A phenylalanine sits on a helix of ClpS, with an aspartate on one side of it and a threonine on the other. Together with a nearby loop rich in aspartates, this is the site our nanobody is modelled against. The target is the Clp protease adaptor ClpS from an Acidobacteriota bacterium. All structures and all gains or losses in binding here are computed, and none has been checked by measurement.

The target sequence: MTQTITRKEREDRSLEEKAPLFNVVLLNDDDHSYDYVIEMLQKIFCFSWQQAYDHAVEVDFTGRTILITCGLEEAQFARDQVHSYGVDHRIPHCRGSMSAIIEPAEPSAS

The starting nanobody: QVQLVESGGGSVQPGGSLRLSCVVSGYTLSNLRVGWFRQVPGKGLEWVSGIFPSSGNTYYADSVKGRFTISQDNAKNTVYLQMNSLKPEDTAMYYCAAKPSDDYILSRYYYWGKGTQVTVSS

Here is the predicted structure of the unmutated complex.
Amino acid sequence: MTQTITRKEREDRSLEEKAPLFNVVLLNDDDHSYDYVIEMLQKIFCFSWQQAYDHAVEVDFTGRTILITCGLEEAQFARDQVHSYGVDHRIPHCRGSMSAIIEPAEPSAS
Amino acid sequence: QVQLVESGGGSVQPGGSLRLSCVVSGYTLSNLRVGWFRQVPGKGLEWVSGIFPSSGNTYYADSVKGRFTISQDNAKNTVYLQMNSLKPEDTAMYYCAAKPSDDYILSRYYYWGKGTQVTVSS
């Protein structure tokens, strides 16, 4: 059975203000298990298991996954939560948390 | 000594088709996960498509779904990307990348080709 990874369109934001939006992007590495990613994303972002799994697959296969799109302060908070989540004790060579970055969201990205 | 060599790039008009090939040497294709990435000048690498040789499962970015088809030929140790209905926005350097199969831990793509240029313009 062919499984298709579909990046869902970001929710259309209200156009009441032209405040800049930012993507919080999780980056791939060699140091964390699928279980770690799923647990972390469920805890930090309150994702369902399926949403977290889809993100884990996407980051593993594509190198990155957009977790949320939001204002700058919320994005910084989310990135900081990823960076403080801790090591994956399942993986002996793991030295810390996964990495996330913040990037400007494109105005027409939906 | 794992090597990936892409070929099949070129120039084509919008709506045209190209077939890219990625020949793998130094490793058995069925033990790898293989993906296609592309890079447009001024943007970072974008994942395009991937295949799990063990299950035969294929995956596509939303921007290419329905237009591109990834496939493999284990006898030739080759992965293909059939690109149909090409658009100017598909213009990029296309890279084949591979990593050993692993369902437990995340990993970066470890092996990379040098790339093949695809240009879609009138």

Residues are numbered sequentially along each chain, not by an antibody scheme. Every change is in the nanobody, and each mutant is built from the running best, initially the starting design.

Q: If R33->P/Y109->G were the only difference from the running best, would predicted binding remain the same?

A: No, it would fall sharply. R33 in CDR1 forms a salt bridge with the target's D60, while Y109 in CDR3 lies against the target's F61 and hydrogen-bonds to its backbone. Proline has no charge and glycine has no side chain, so neither can take over. The mutant has no reliable bound structure.

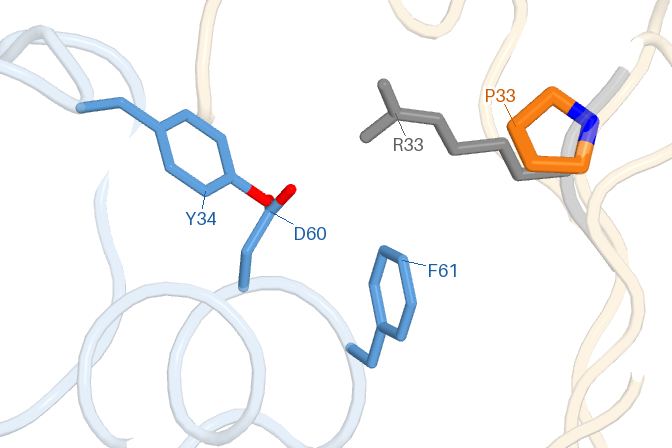
R33->P, laid onto the earlier pose near target Y34, D60 and F61, with the old side chain gray, the new one orange and target residues blue. Throughout, dashed lines are the polar contacts of just the one model drawn; a bond that most other predictions lack is treated as absent in the text.

Q: Which is predicted to bind more tightly, the D103->R/L106->N mutant or the running best?

A: The running best, by a wide margin. In CDR3, D103 only grazes the target's Y34, but L106 nestles against target Y34, V37 and D60 and makes a backbone hydrogen bond with H32. The mutant cannot be placed with confidence. Polar asparagine in that largely greasy spot is a plausible cause, though the charge reversal at 103 may contribute.

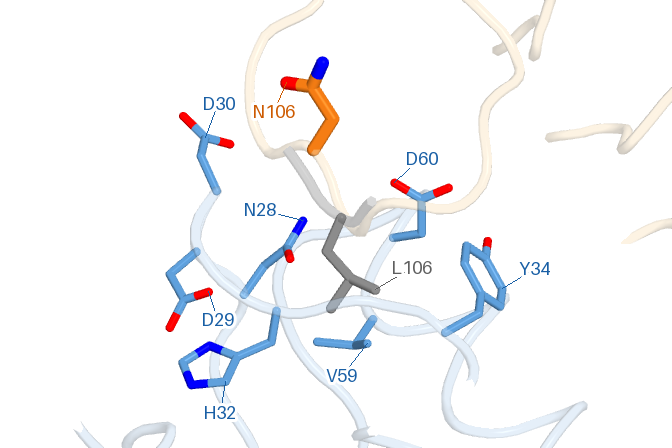
L106->N among target N28, D29, D30, H32, Y34, V59 and D60.

Q: Is the predicted effect of R33->I/D103->P on affinity positive, negative, or null?

A: Positive, and this becomes the running best. Position 33 gives up its salt bridge with target D60, and the isoleucine rests against target F61 instead, a natural pairing of hydrocarbon and aromatic ring. P103 still only brushes target Y34, but it may stiffen CDR3. Either change could supply the gain, and the salt bridge is evidently dispensable.

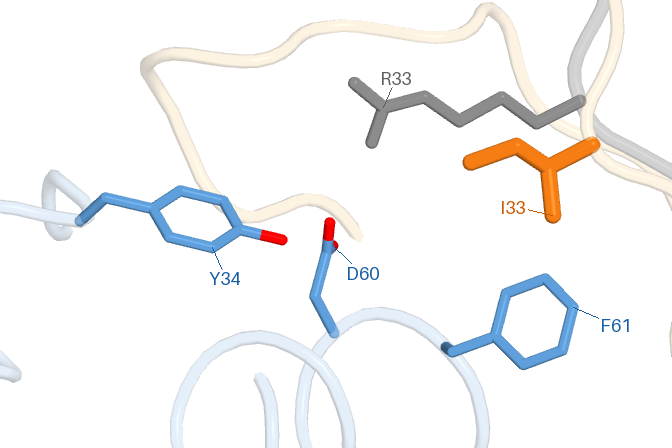
R33->I beside target Y34, D60 and F61.

Q: How is F52->I/Y110->F expected to change binding?

A: It erodes binding badly. F52 in CDR2 leans on the target's F61, and Y110 in CDR3 touches and hydrogen-bonds to the target's D30. The changes look mild, but one swaps a flat ring for a branched chain and the other removes a hydroxyl. No trustworthy complex emerges to tell us which matters more.

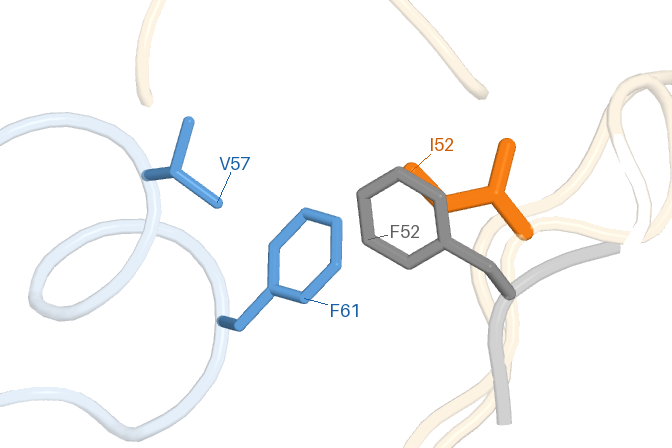
F52->I near target V57 and F61.

Q: Does I51->V/R108->F compromise predicted recognition of the target?

A: No, recognition is about the same, and the running best stays. Position 51 in CDR2 loses a marginal touch on target F61. In CDR3, R108 has a salt bridge and a backbone hydrogen bond with target D30; F108 has neither, and lies along target N28, D29 and D30. This acidic loop apparently does not require a positive partner here.

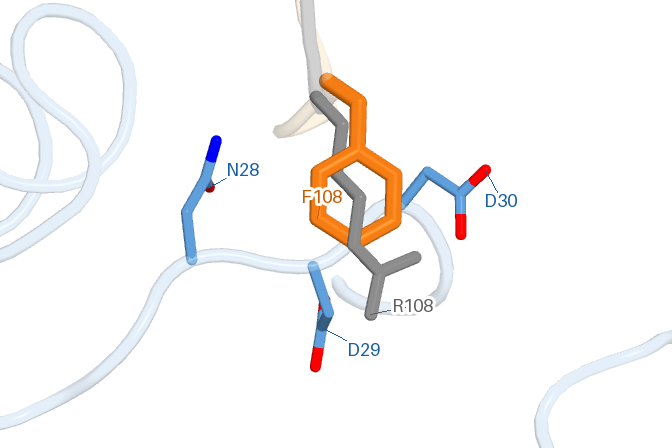
R108->F against target N28, D29 and D30.

Q: Is the Y59->G/R108->T mutant predicted to be worse at binding than the running best?

A: No, it's better, and both changes are kept. T108 stays against target D29 and D30 and retains the backbone hydrogen bond to D30, trading the salt bridge for a hydrogen bond that suits its short, hydroxyl-bearing side chain. Glycine at 59 in CDR2 gives up most of the tyrosine's contact with target F61.

Nearby, the nanobody's I105 and L106 pick up target S33, while I105 loses its packing on I91, and S107 and Y110 lose hydrogen bonds to D29 and D30 respectively. With so much exchanged, neither change can claim the credit.

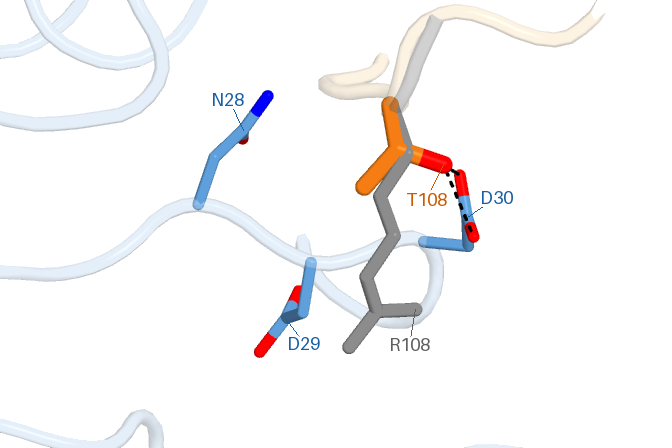
R108->T against target N28, D29 and D30.

Q: With G50->Y/S107->R as the only difference, would predicted binding hold steady?

A: No, it would drop steeply, with no dependable binding mode. G50 in CDR2 is just within reach of target F61, and S107 in CDR3 makes backbone hydrogen bonds with target N28 and D60. Both small residues become very large ones, so crowding is a likely explanation.

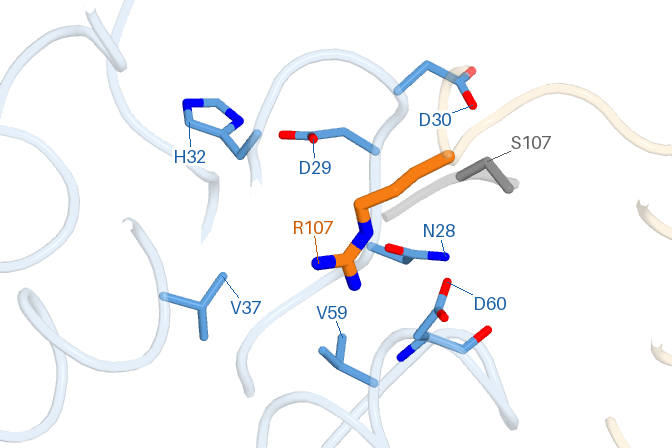
S107->R, laid onto the earlier pose among target N28, D29, D30, H32, V37, V59 and D60.

Q: Between the F52->L/L106->I mutant and the running best, which is the tighter predicted binder?

A: The mutant, which takes over as the running best. L52 still rests on target F61, so an aromatic ring is not required there. I106 keeps the backbone bond to target H32 and the contacts with Y34, V37 and D60, and now packs against H32 and M98 in place of S33. Elsewhere, T108 gains target N28, while framework W47 stops packing on F61 and I105 on S33. Isoleucine may fill the hydrophobic pocket better, although L52 could share in the gain.

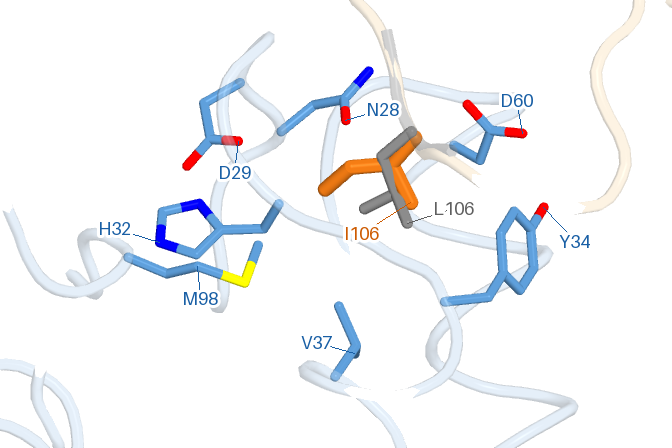
L106->I among target N28, D29, H32, Y34, V37, D60 and M98.

Q: Does N57->G/I105->T have a positive, negative, or null effect on computed affinity?

A: Strongly negative. Position 57 in CDR2 has no lasting contact with the target before or after. Position 105 in CDR3 merely skims target H32, S33, Y34, D60 and I91, whether it is isoleucine or threonine. The nanobody shifts on the target, but these contacts don't explain the loss.

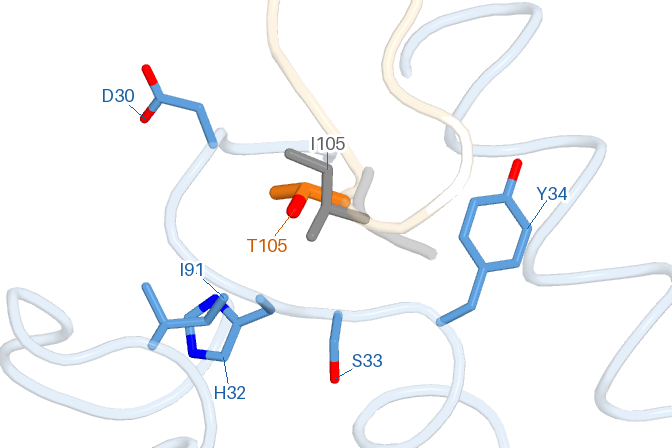
I105->T near target D30, H32, S33, Y34 and I91.

Q: Briefly, what does I33->P/Y104->P do to predicted binding?

A: It weakens binding severely, leaving no credible complex. I33 lies against target F61, and Y104 in CDR3 pairs its backbone with that of target Y34. Proline lacks an amide hydrogen and restricts the backbone, so it could disturb that pairing or the shape of CDR1.

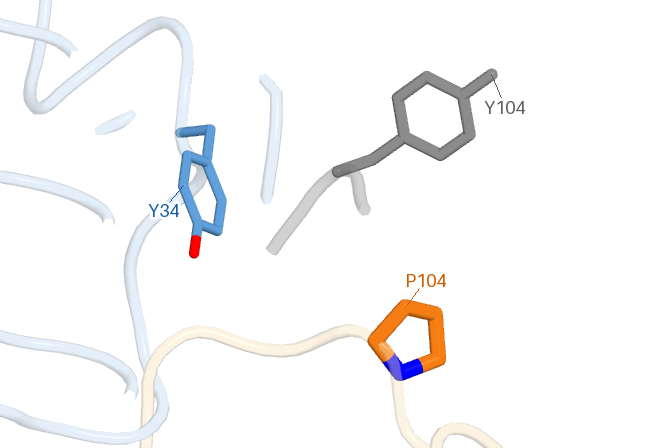
Y104->P, laid onto the earlier pose beside target Y34.

Q: Is recognition of the target expected to suffer with Y104->F/Y109->R?

A: Yes, heavily, and the modelled placement becomes unreliable. Phenylalanine should in principle be able to keep the backbone bond from 104 to target Y34. Suspicion therefore leans toward 109, where a flexible, charged arginine replaces the tyrosine that both packs against and hydrogen-bonds to target F61. The pair of changes leaves that unproven.

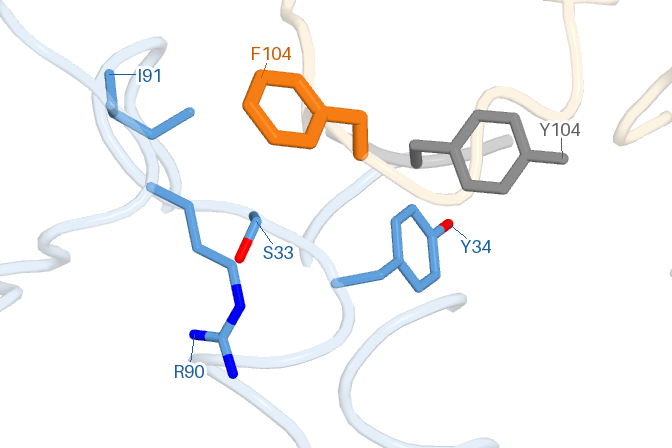
Y104->F near target S33, Y34, R90 and I91.

Q: Is I33->L/T108->S a poorer predicted binder than the running best?

A: Yes, far poorer. L33 still meets target F61 and adds D60. S108 keeps only the backbone bond to target D30, losing threonine's other hydrogen bond and its packing along N28, D29 and D30. The nanobody shifts: framework F37 gains target T62, but L52 leaves F61 and I106 leaves M98. Threonine's methyl group may help seat the loop, or leucine's different shape may nudge the binder aside.

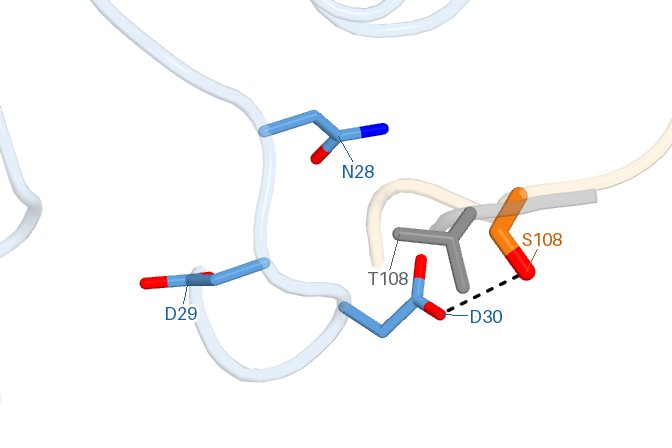
T108->S beside target N28, D29 and D30.

Q: If only K99->R/Y109->M were changed, would modelled binding stay the same?

A: No, it would decrease greatly, and no convincing complex forms. K99 in CDR3 lies against target D60, forming a salt bridge and a hydrogen bond to its backbone. Arginine keeps the charge but has a broader tip that may not fit. Methionine at 109 also lacks the ring and hydroxyl that tyrosine offers target F61.

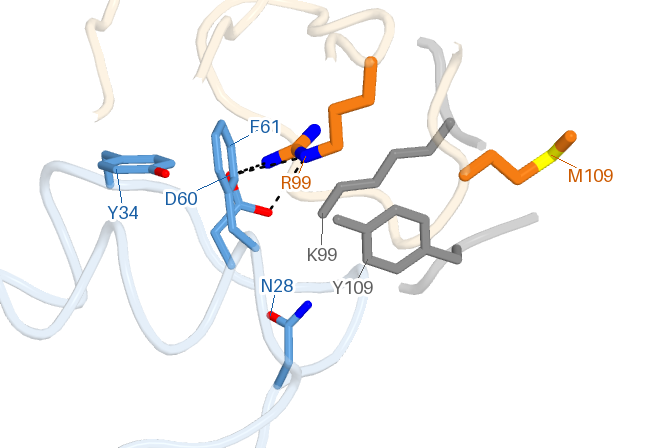
K99->R/Y109->M near target N28, Y34, D60 and F61.

Q: Compare K99->Y/I106->R with the running best: which is expected to bind more tightly?

A: The running best, by far. Tyrosine at 99 cannot make the salt bridge to target D60, and arginine at 106 brings a long, charged chain to the pocket lined by target Y34, V37 and M98. Either could explain why the mutant has no well-defined position on the target.

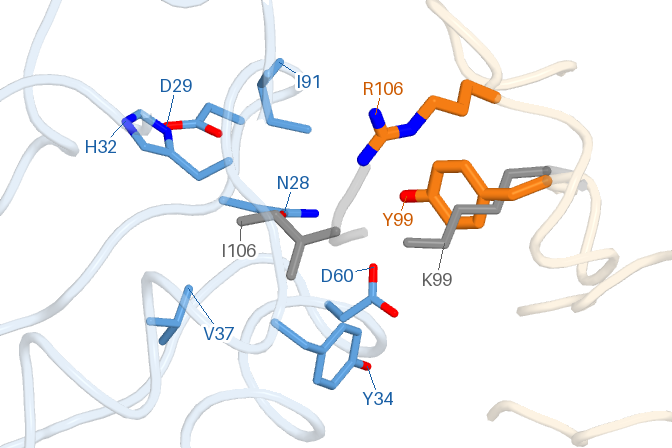
I106->R/K99->Y, laid onto the earlier pose among target N28, D29, H32, Y34, V37, D60 and I91.

Q: Positive, negative, or null: what is the predicted effect of L52->V/I106->V on affinity?

A: Negative, and large. V52 still touches target F61, but V106 holds only target Y34 and D60, losing V37, M98 and H32, backbone bond included. As the nanobody shifts, W47 loses its hydrogen bond to the backbone of target F61, and T108 loses its bonds to D30. Valine seems too short to fill the pocket, though the smaller residue at 52 may also count.

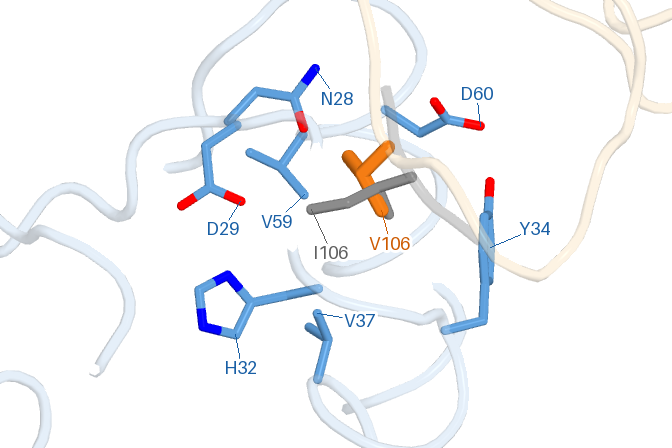
I106->V among target N28, D29, H32, Y34, V37, V59 and D60.

Q: In short, how does P103->L/I106->H alter computed binding?

A: It cuts binding drastically, and the complex is too uncertain to read. P103 has little contact with target Y34, so leucine would mainly remove a constraint on the loop. Histidine puts a polar ring where I106 fits against target V37 and M98, which seems a poor match.

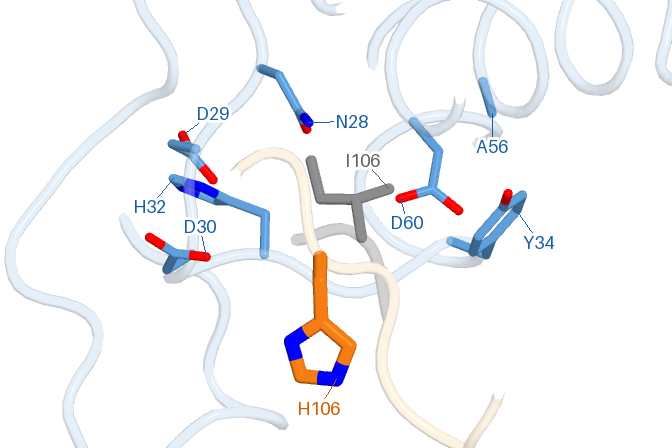
I106->H, laid onto the earlier pose among target N28, D29, D30, H32, Y34, A56 and D60.

Q: Does I106->F/Y109->W impair predicted recognition of the target?

A: Yes, severely. F106 keeps the backbone bond to target H32 and most of isoleucine's neighbors, giving up packing on H32 while reaching A56 and V59. W109 preserves both kinds of contact with target F61. However, W47 loses its bond to the F61 backbone and T108 loses target N28. The larger rings may strain the fit, but the contacts alone hardly account for so large a drop.

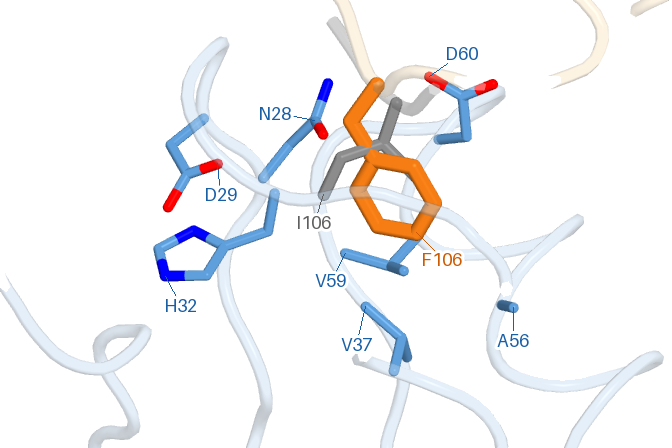
I106->F among target N28, D29, H32, V37, A56, V59 and D60.

Q: Is the S107->Y/T108->H mutant expected to bind worse than the running best?

A: Yes, much worse, with no clear bound arrangement. S107 and T108 hold CDR3 close to the target through hydrogen bonds with N28, D30 and D60. Since position 108 accepts both arginine and phenylalanine earlier on, bulk at 107 is the likelier problem.

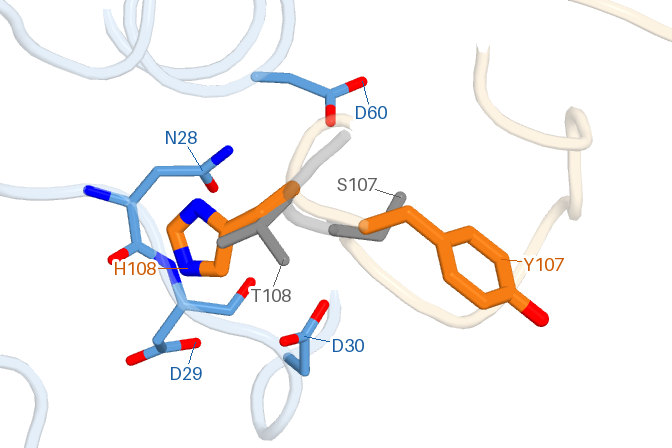
T108->H/S107->Y, laid onto the earlier pose near target N28, D29, D30 and D60.

Q: If L52->I/P103->S were the sole difference, would predicted binding be unchanged?

A: No, it would fall a long way, and the modelled complex cannot be trusted. L52 rests on target F61, while P103 only grazes target Y34. Every mutant with isoleucine or valine at 52 fares badly, hinting that branching next to the backbone is unwelcome there. Each has a second change, though, and here serine may loosen CDR3.

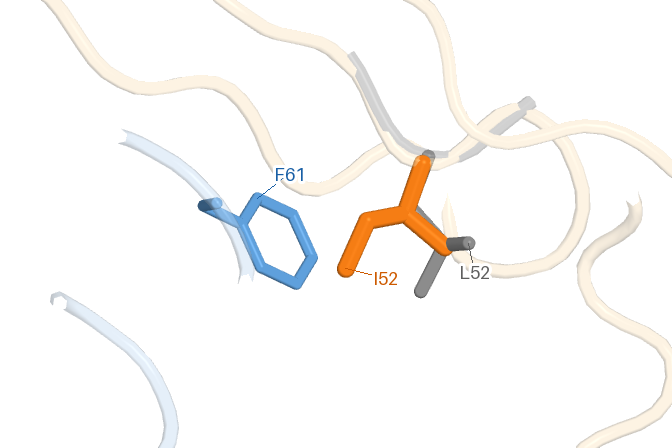
L52->I, laid onto the earlier pose beside target F61.

The best design overall carries R33->I/F52->L/Y59->G/D103->P/L106->I/R108->T. It is predicted to bind far better than the starting nanobody, and its interface is modelled with confidence.

Its sequence: QVQLVESGGGSVQPGGSLRLSCVVSGYTLSNLIVGWFRQVPGKGLEWVSGILPSSGNTGYADSVKGRFTISQDNAKNTVYLQMNSLKPEDTAMYYCAAKPSDPYIISTYYYWGKGTQVTVSS

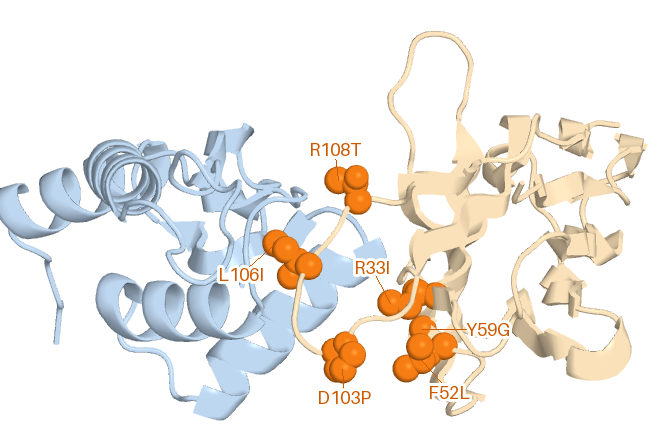
The final complex, with the target pale blue, the nanobody pale orange and side chains that differ from the start as orange spheres.

So what does this target want? Because the changes come in pairs, these preferences are inferences. The predictions favor a medium-sized aliphatic residue at nanobody position 106, with isoleucine in the best design, filling the pocket of target H32, Y34, V37, D60 and M98. Around target F61, they favor hydrophobic cover from I33 and L52, with W47 and Y109 hydrogen-bonding to its backbone and Y109 also packing against it.

At the acidic residues, the predictions favor lysine at 99 for target D60, a small serine at 107, and threonine at 108 for target D30. The salt bridges from 33 and 108 are expendable. CDR3 also holds on through backbone pairing, from Y104 to target Y34 and from I106 to target H32, and proline at 103 may help keep that shape.

The things to avoid are polar, shorter or aromatic residues at 106, bulk at 107, isoleucine or valine at 52, proline at 33, and replacing K99, Y104 or Y109. Even chemically similar swaps deserve caution, since the predictions suggest this site is as particular about shape as about chemistry.